The target is the response regulator NasT from Lachnospiraceae, possibly a single domain of it.

Target sequence: MAGIVVAISNVSLREKISGIFEKNGVRVGLSCRTGAEAIRYINRAGGGVIVCTPHLVDMTADMLCDSLGKSAFFLVIGKADELNFCENETVFKRSLPTSGAELCGSVRILIELDSRRGHDHKPSRSKEENDLIIRAKELVMAHNNFTEDQAYRFLQKQSMETSTPLVEVAKIFIKELDSVNF

Starting minibinder, 65 residues: MTEEDRRREAEINRKIRAIDRVFDELREAAGGDEAANAILDYIQLRLEAPLYNQLEGIYASEVPD

A model of the two together, with the target as the first chain:
Amino acid sequence: MAGIVVAISNVSLREKISGIFEKNGVRVGLSCRTGAEAIRYINRAGGGVIVCTPHLVDMTADMLCDSLGKSAFFLVIGKADELNFCENETVFKRSLPTSGAELCGSVRILIELDSRRGHDHKPSRSKEENDLIIRAKELVMAHNNFTEDQAYRFLQKQSMETSTPLVEVAKIFIKELDSVNF
Amino acid sequence: MTEEDRRREAEINRKIRAIDRVFDELREAAGGDEAANAILDYIQLRLEAPLYNQLEGIYASEVPD
């Protein structure tokens, strides 16, 4: 499996973030300064996961996401007020300060979503399945500074973009966001 | 973050907001012209990039080793 991309213009932050992922078993395939480098890598790989900040030296995270469309999943890290200026609804956001466990959990979700692209499945739901969706919304709200409506729309978009039933998307989020330390 | 880091952060953000205000006025004067707005967006990004880089350097301390 190809490694993730860490696209962060500041060298100190980029090295710290990349180091956390490597230390925790998340392979970094590219650690780069510019959005342009990240785009070239994702295009060559045919997809992947990008961790970045809201502003890179050559483009914003919104511009980067628009350029790659559905080709990549994004984790944008930064201060909460800076993250609020990211208008793209498909990116996962993580405010600073953060823990290595939270960063890696978020990225593992995105790796799983990336691996599932192209699977089409029509949803059917029970009460138990609805409870899972509710739980996933709560976790996404807590980790991503989303309102309930934003969290629901976000999960629905992930389901549609990966052709994965919403319940299965919910299970992925629960598994990774609840599995912090054993 | 130290008190010194918070002062530096505030100063950098003031500079960013001052640039933001200038470019908001320029875009208003451009009257919604898409080509003009694209050029203004690009120039603003290039002017603000070093300031955001400095902020990210400060924020590296908020990420564990």

The binder's second helix lies across several target loops. At one end, binder L45 and A49 cover target V57, D58 and M59. In the middle, binder Y52 meets target H55 and E82, while binder N53 and E56 hydrogen-bond to target N10. Farther along, binder Y59 and E62 face target K79, L96 and P97, and the binder's tail, V63 to D65, reaches the target helix carrying K16, I17, I20 and K23.

All structures and binding effects described here come from computational prediction, not from experiment. Mutations are always in the binder, and each variant is compared with the parent sequence, the best design up to that point.

## Variant 1: Y52D

Y52D is predicted to diminish binding. The tyrosine rests against target H55 and E82. Aspartate still touches H55 but puts a negative charge near E82, so repulsion and the loss of the broad ring are both plausible causes.

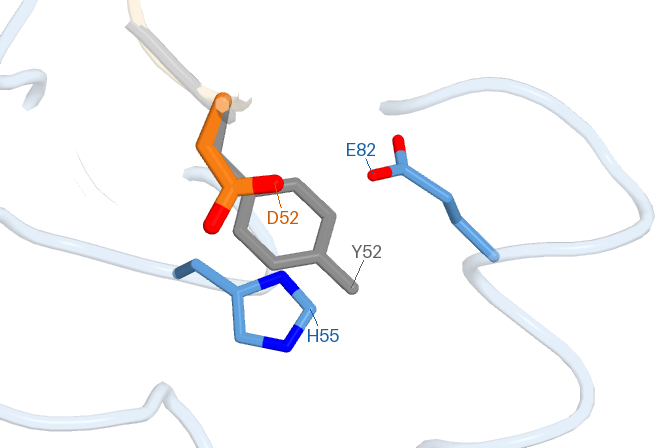
Y52D beside target H55 and E82, with the old side chain in gray, the new one in orange and target residues in blue. Only one of the repeated predictions is pictured each time, with dashes for its possible hydrogen bonds; the discussion ignores those that don't recur across predictions.

## Variant 2: E56L+V63H

E56L+V63H is computed to be strongly unfavorable. In the parent sequence, E56 hydrogen-bonds to target T53 and the backbone of target N10, while V63 lies against target K16 and I17. Leucine's side chain cannot form such bonds, but the variant has no reliable modelled placement, and neither mutation can be singled out.

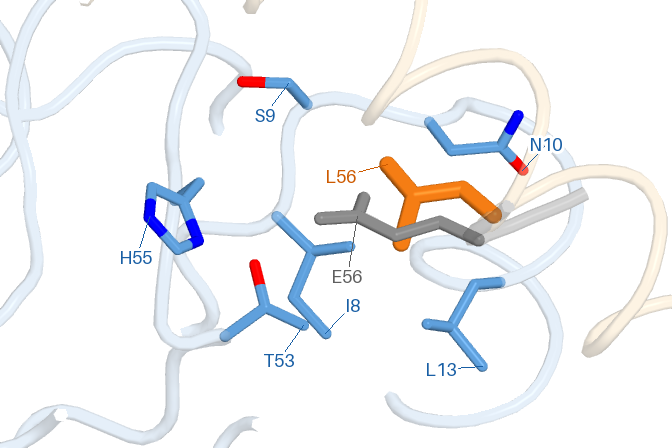
E56L, superimposed on the parent's pose, near target N10, L13 and T53.

## Variant 3: N53D+G57E

N53D+G57E is predicted to boost binding. D53 preserves the hydrogen bonds that asparagine makes to target N10. One helical turn away, glycine only grazes N10, whereas E57 hydrogen-bonds to target N10 and S12. The extended polar network may help, although the mutations' separate shares are unresolved here. Both enter the parent sequence.

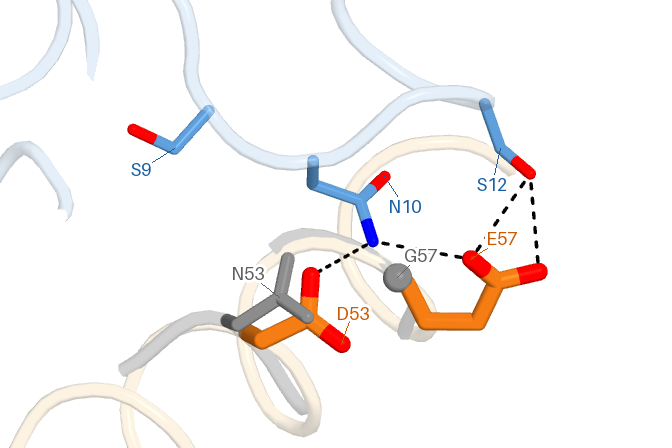
N53D+G57E facing target S9, N10 and S12.

## Variant 4: L45W+Y52N

L45W+Y52N is expected to be a much weaker binder. Where leucine touches target D58 and M59, tryptophan spreads from V57 to T60 and hydrogen-bonds to the V57 backbone. However, binder A49 loses V57, and N52 keeps target H55 but not E82. The bulky indole may disturb how the helix sits, or losing the tyrosine may outweigh any gain.

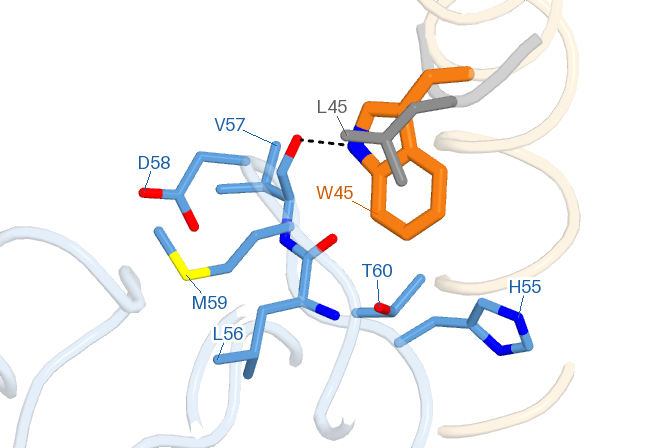
L45W against the target loop from H55 to T60.

## Variant 5: Y52R+Y59T

Y52R+Y59T is predicted to be harmless but no improvement, so the parent sequence stays. R52 gives up target E82 and hydrogen-bonds to target H55. T59 retains target L96 but leaves target K79, which forms a salt bridge with binder E9. These polar gains may offset lost packing at target V57, I17 and I20.

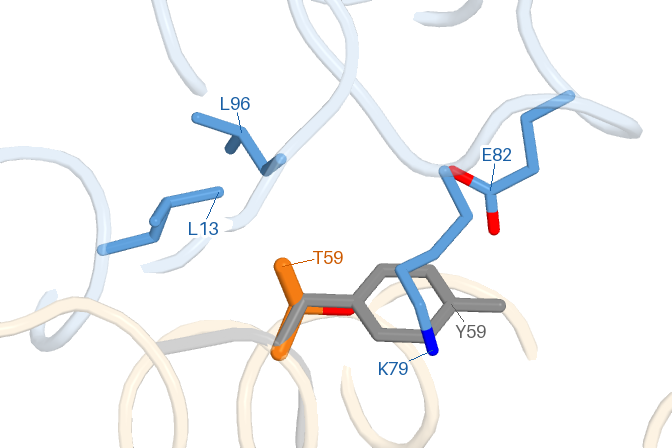
Y59T near target K79, E82 and L96.

## Variant 6: Y52M+E56R

Y52M+E56R is predicted to diminish binding sharply. Methionine replaces the ring beside target H55, and arginine puts a long, positive side chain where glutamate bonds to target N10 and T53. A poor fit there is plausible, but the modelled complex is too uncertain to reveal new contacts.

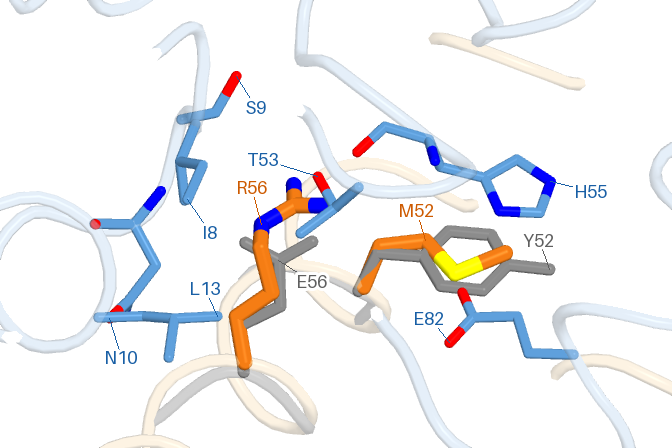
Y52M+E56R, overlaid on the parent's pose, with target N10, T53, H55 and E82.

## Variant 7: E9I+Y52N

E9I+Y52N is computed to be unfavorable. E9, in the binder's first helix, brushes target K79, while isoleucine finds no stable partner. N52 again reaches only target H55. Binder Y59 picks up target E82, but packing at target V57 and I20 is lost. Together with variant 4, this casts suspicion on Y52N without isolating it.

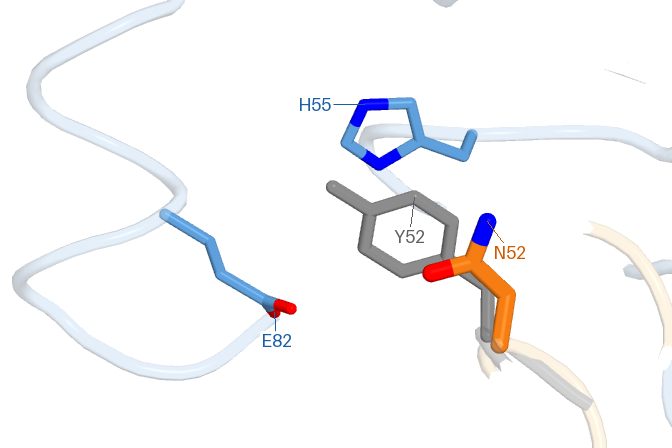
Y52N beside target H55 and E82.

## Variant 8: E9K+E62Y

A weaker binder is expected from E9K+E62Y. E62 forms a salt bridge with target K79 and sits against target P97, whereas tyrosine lacks the bridge and hardly reaches P97. K9 meanwhile brings its positive charge up to K79. Poorer packing or unfavorable charge could be responsible, despite a new hydrogen bond from binder Y59 to target E82.

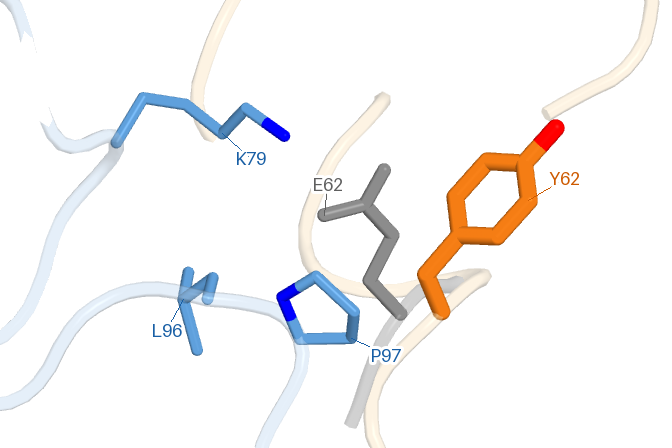
E62Y near target K79, L96 and P97.

## Variant 9: E9L+Y59F

E9L+Y59F is predicted to be very harmful. Like glutamate, L9 only skims target K79, and F59 keeps the tyrosine's contacts with target K79 and L96. Packing at target V57 and I20 disappears, but it also does so in variant 5, so the contacts do not explain a penalty this large.

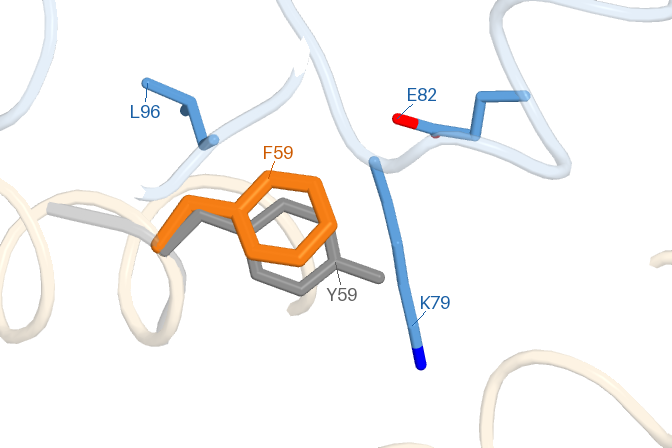
Y59F among target K79, E82 and L96.

## Variant 10: P64Y

P64Y is computed to be favorable. Proline lies against target I20 and S99. Tyrosine instead meets target P97, and its backbone hydrogen-bonds to the backbones of target T98 and G100. Binder E62 also gains a backbone bond to T98, and V63 shifts its packing from target K16 to T98. Proline has no amide hydrogen and restricts the chain, so replacing it probably lets the tail pair with this loop. P64Y is carried forward.

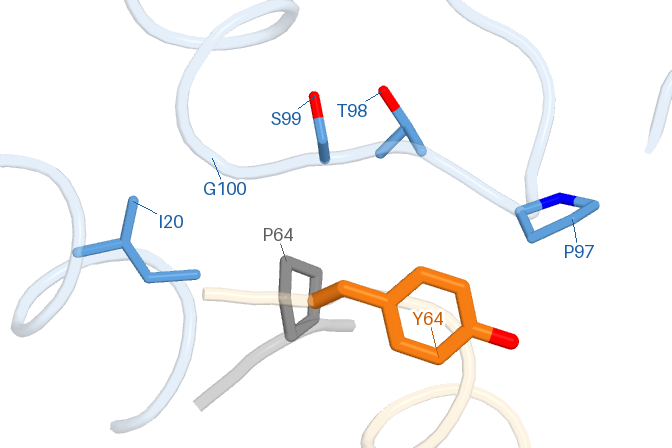
P64Y with target I20 and the stretch from P97 to G100.

## Variant 11: D53H+Y64N

D53H+Y64N is expected to be a far weaker binder. H53 still hydrogen-bonds to target N10, and N64 retains the backbone pairing. What disappears is the ring against target P97, along with a hydrogen bond that binder Y52 makes to target H55 in the current parent. Backbone pairing alone appears insufficient, though either mutation could carry the cost.

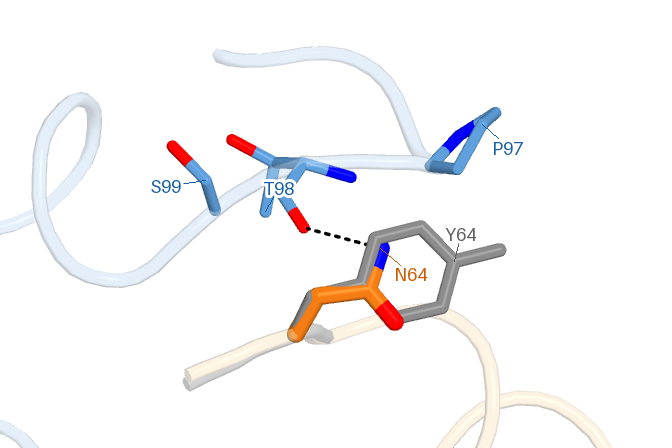
Y64N alongside target P97, T98 and S99.

## Variant 12: R46L

R46L is computed to be neutral and is not retained. Arginine hydrogen-bonds to the backbone of target V57, while leucine makes no lasting contact. That bond apparently adds little, perhaps because water can satisfy the same groups.

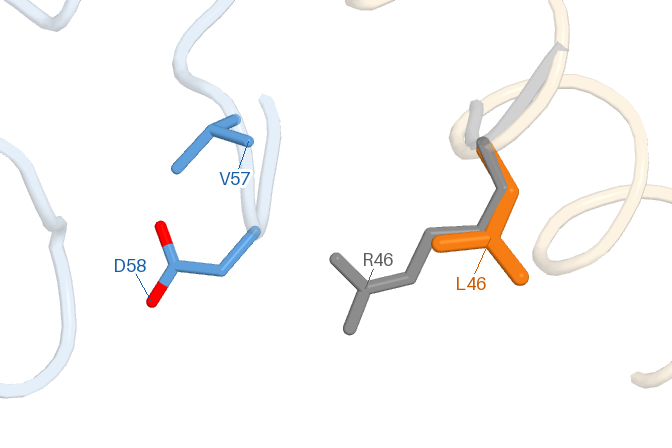
R46L near target V57 and D58.

## Variant 13: E57G

E57G is predicted to leave binding about the same. Restoring glycine removes the hydrogen bonds to target N10 and S12, and binder Y52 loses its bond to target H55. These appear dispensable here, which hints that N53D matters more in variant 3 than its contacts suggest. The parent sequence keeps E57.

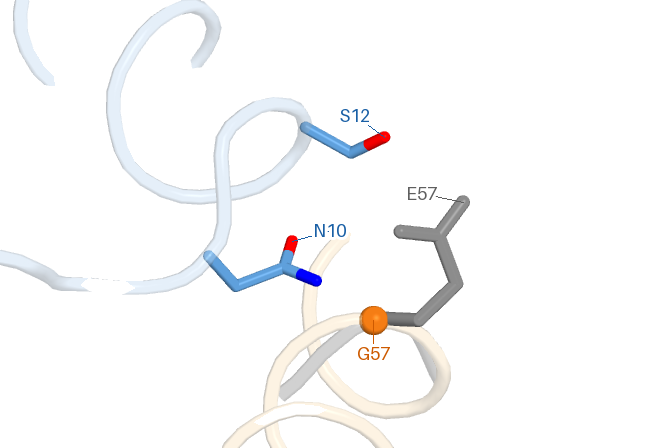
E57G opposite target N10 and S12.

## Variant 14: E56I+D65W

E56I+D65W is computed to be highly unfavorable. Isoleucine fits against target N10, L13 and T53 as glutamate does, but without its hydrogen bonds. W65 trades a salt bridge to target K23 for contact with target K16 and I20. Both mutations replace polar pairing with nonpolar bulk, which seems a poor exchange at one or both sites.

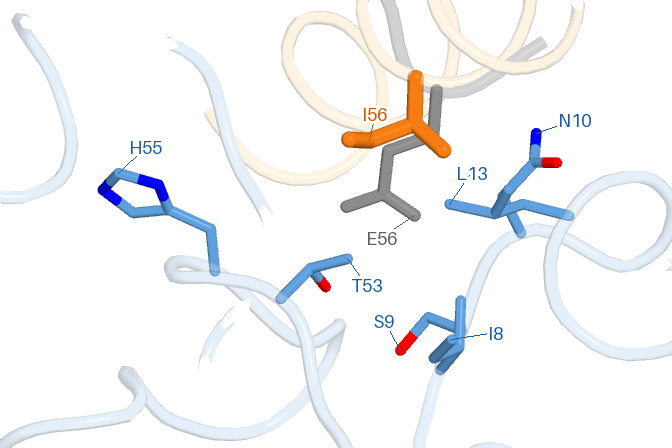
E56I among target N10, L13 and T53.

## Variant 15: Y52F+Y59F

Y52F+Y59F is predicted to be harmful. Each mutation removes only a hydroxyl group. F52 stays against target H55 but loses the hydrogen bond and target E82, while F59 keeps target K79 and L96. Binder E9 gains a salt bridge to K79, and A49 leaves target V57. At least one hydroxyl seems useful in this setting.

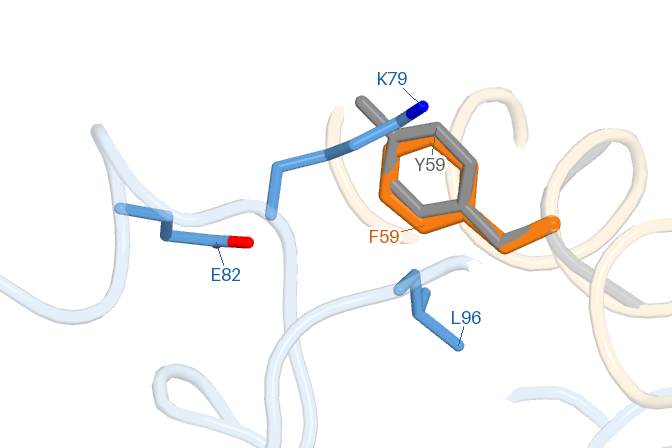
Y59F next to target K79, E82 and L96.

## Variant 16: Y52L+E56A

Y52L+E56A is predicted to diminish binding. L52 merely touches target H55, and binder A49 loses target V57. A56 still contacts target N10 but forms no hydrogen bonds and falls short of target L13 and T53. Either substitution could account for the decline, since each removes both polar bonding and packing.

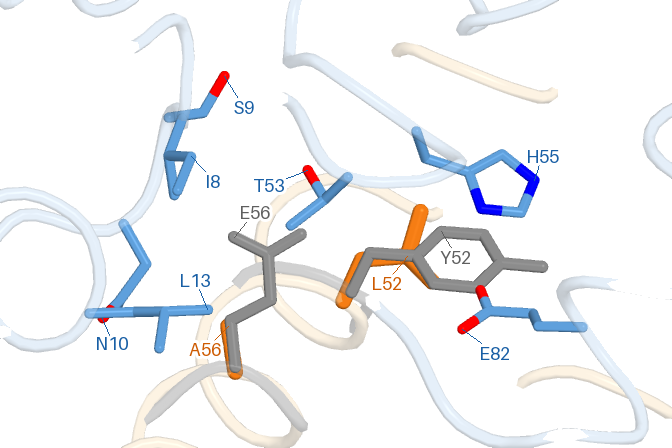
Y52L+E56A with target N10, L13, T53, H55 and E82.

## Variant 17: L45I+E62I

L45I+E62I is expected to be a stronger binder. I45 keeps target D58 and M59 and adds target M63. I62 preserves the contacts with target L96 and P97 and the backbone bond to T98. It cannot form the salt bridge to target K79, but binder E9 takes over that role, and V63 settles back against target K16. Branched nonpolar side chains plausibly suit both patches, though neither mutation is tested alone. Both join the parent sequence.

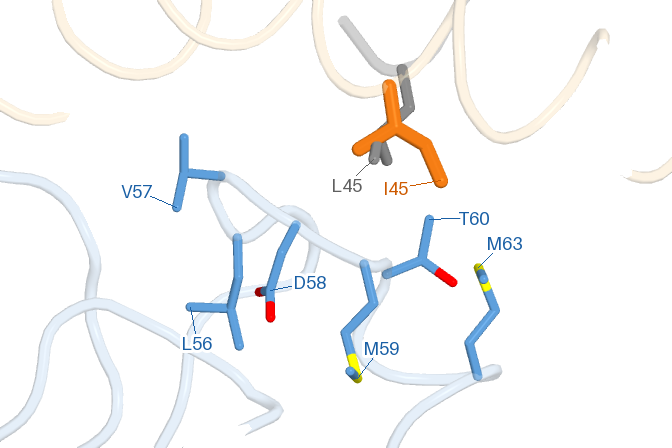
L45I against target D58, M59 and M63.

## Variant 18: I45V

I45V is predicted to be harmless, with no clear gain, so I45 stays. The smaller valine reaches the same target residues, D58, M59 and M63, and binder R46 gains a hydrogen bond to the D58 backbone. Isoleucine's extra carbon appears unnecessary.

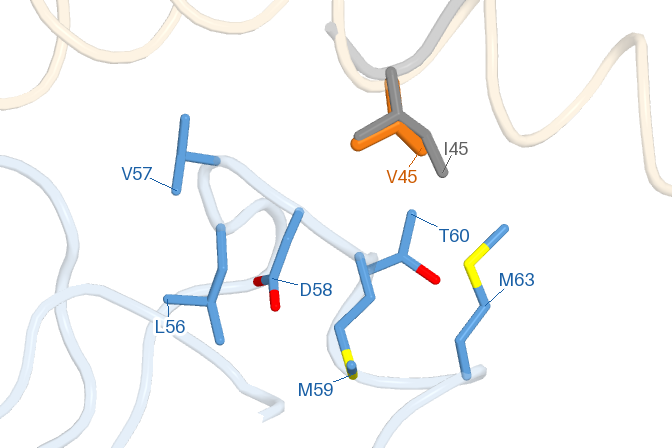
I45V beside target D58, M59 and M63.

## What the predictions favor

The best design is variant 17, which carries L45I+N53D+G57E+E62I+P64Y. It is expected to be a much stronger binder than the starting design, and its interface is modelled with confidence.

Final sequence: MTEEDRRREAEINRKIRAIDRVFDELREAAGGDEAANAILDYIQIRLEAPLYDQLEEIYASIVYD

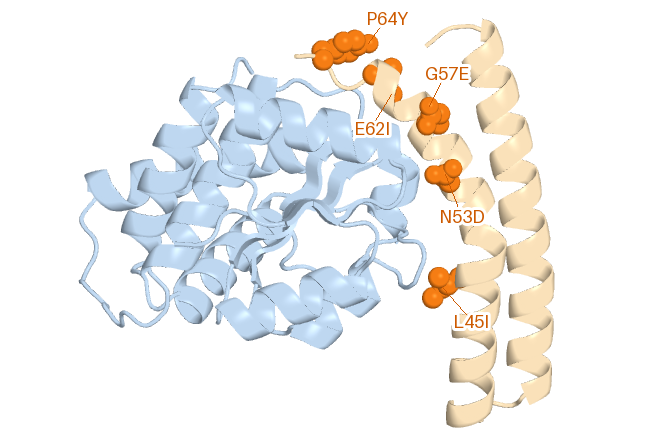
The final complex, with the target in pale blue, the binder in pale orange and side chains that differ from the start as orange spheres.

At the center of the interface, the predictions favor acidic hydrogen-bonding residues: binder D53 at target N10, and E56 between target N10 and T53. Every variant replacing E56 fares worse, usually much worse, although each carries a second mutation. Tyrosines are favored at binder positions 52 and 59, against target H55 and against K79 and L96, though arginine at 52 with threonine at 59 is tolerated. The hydrogen bonds of binder R46 and E57 appear optional.

Toward the ends, the predictions favor isoleucine or valine at binder position 45, beside target M59 and M63, and isoleucine at 62, with binder E9 available to pair with target K79. The preferred tail has valine at 63 against target I17, tyrosine at 64 with its backbone bonded to target T98 and G100, and aspartate at 65 near target K16 and K23.

The clearest things to avoid are aspartate at binder position 52 and proline at 64. With less certainty, because the evidence comes from paired mutations, the predictions also disfavor replacing E9 or E56, asparagine at 52 or 64, and tryptophan at 45 or 65.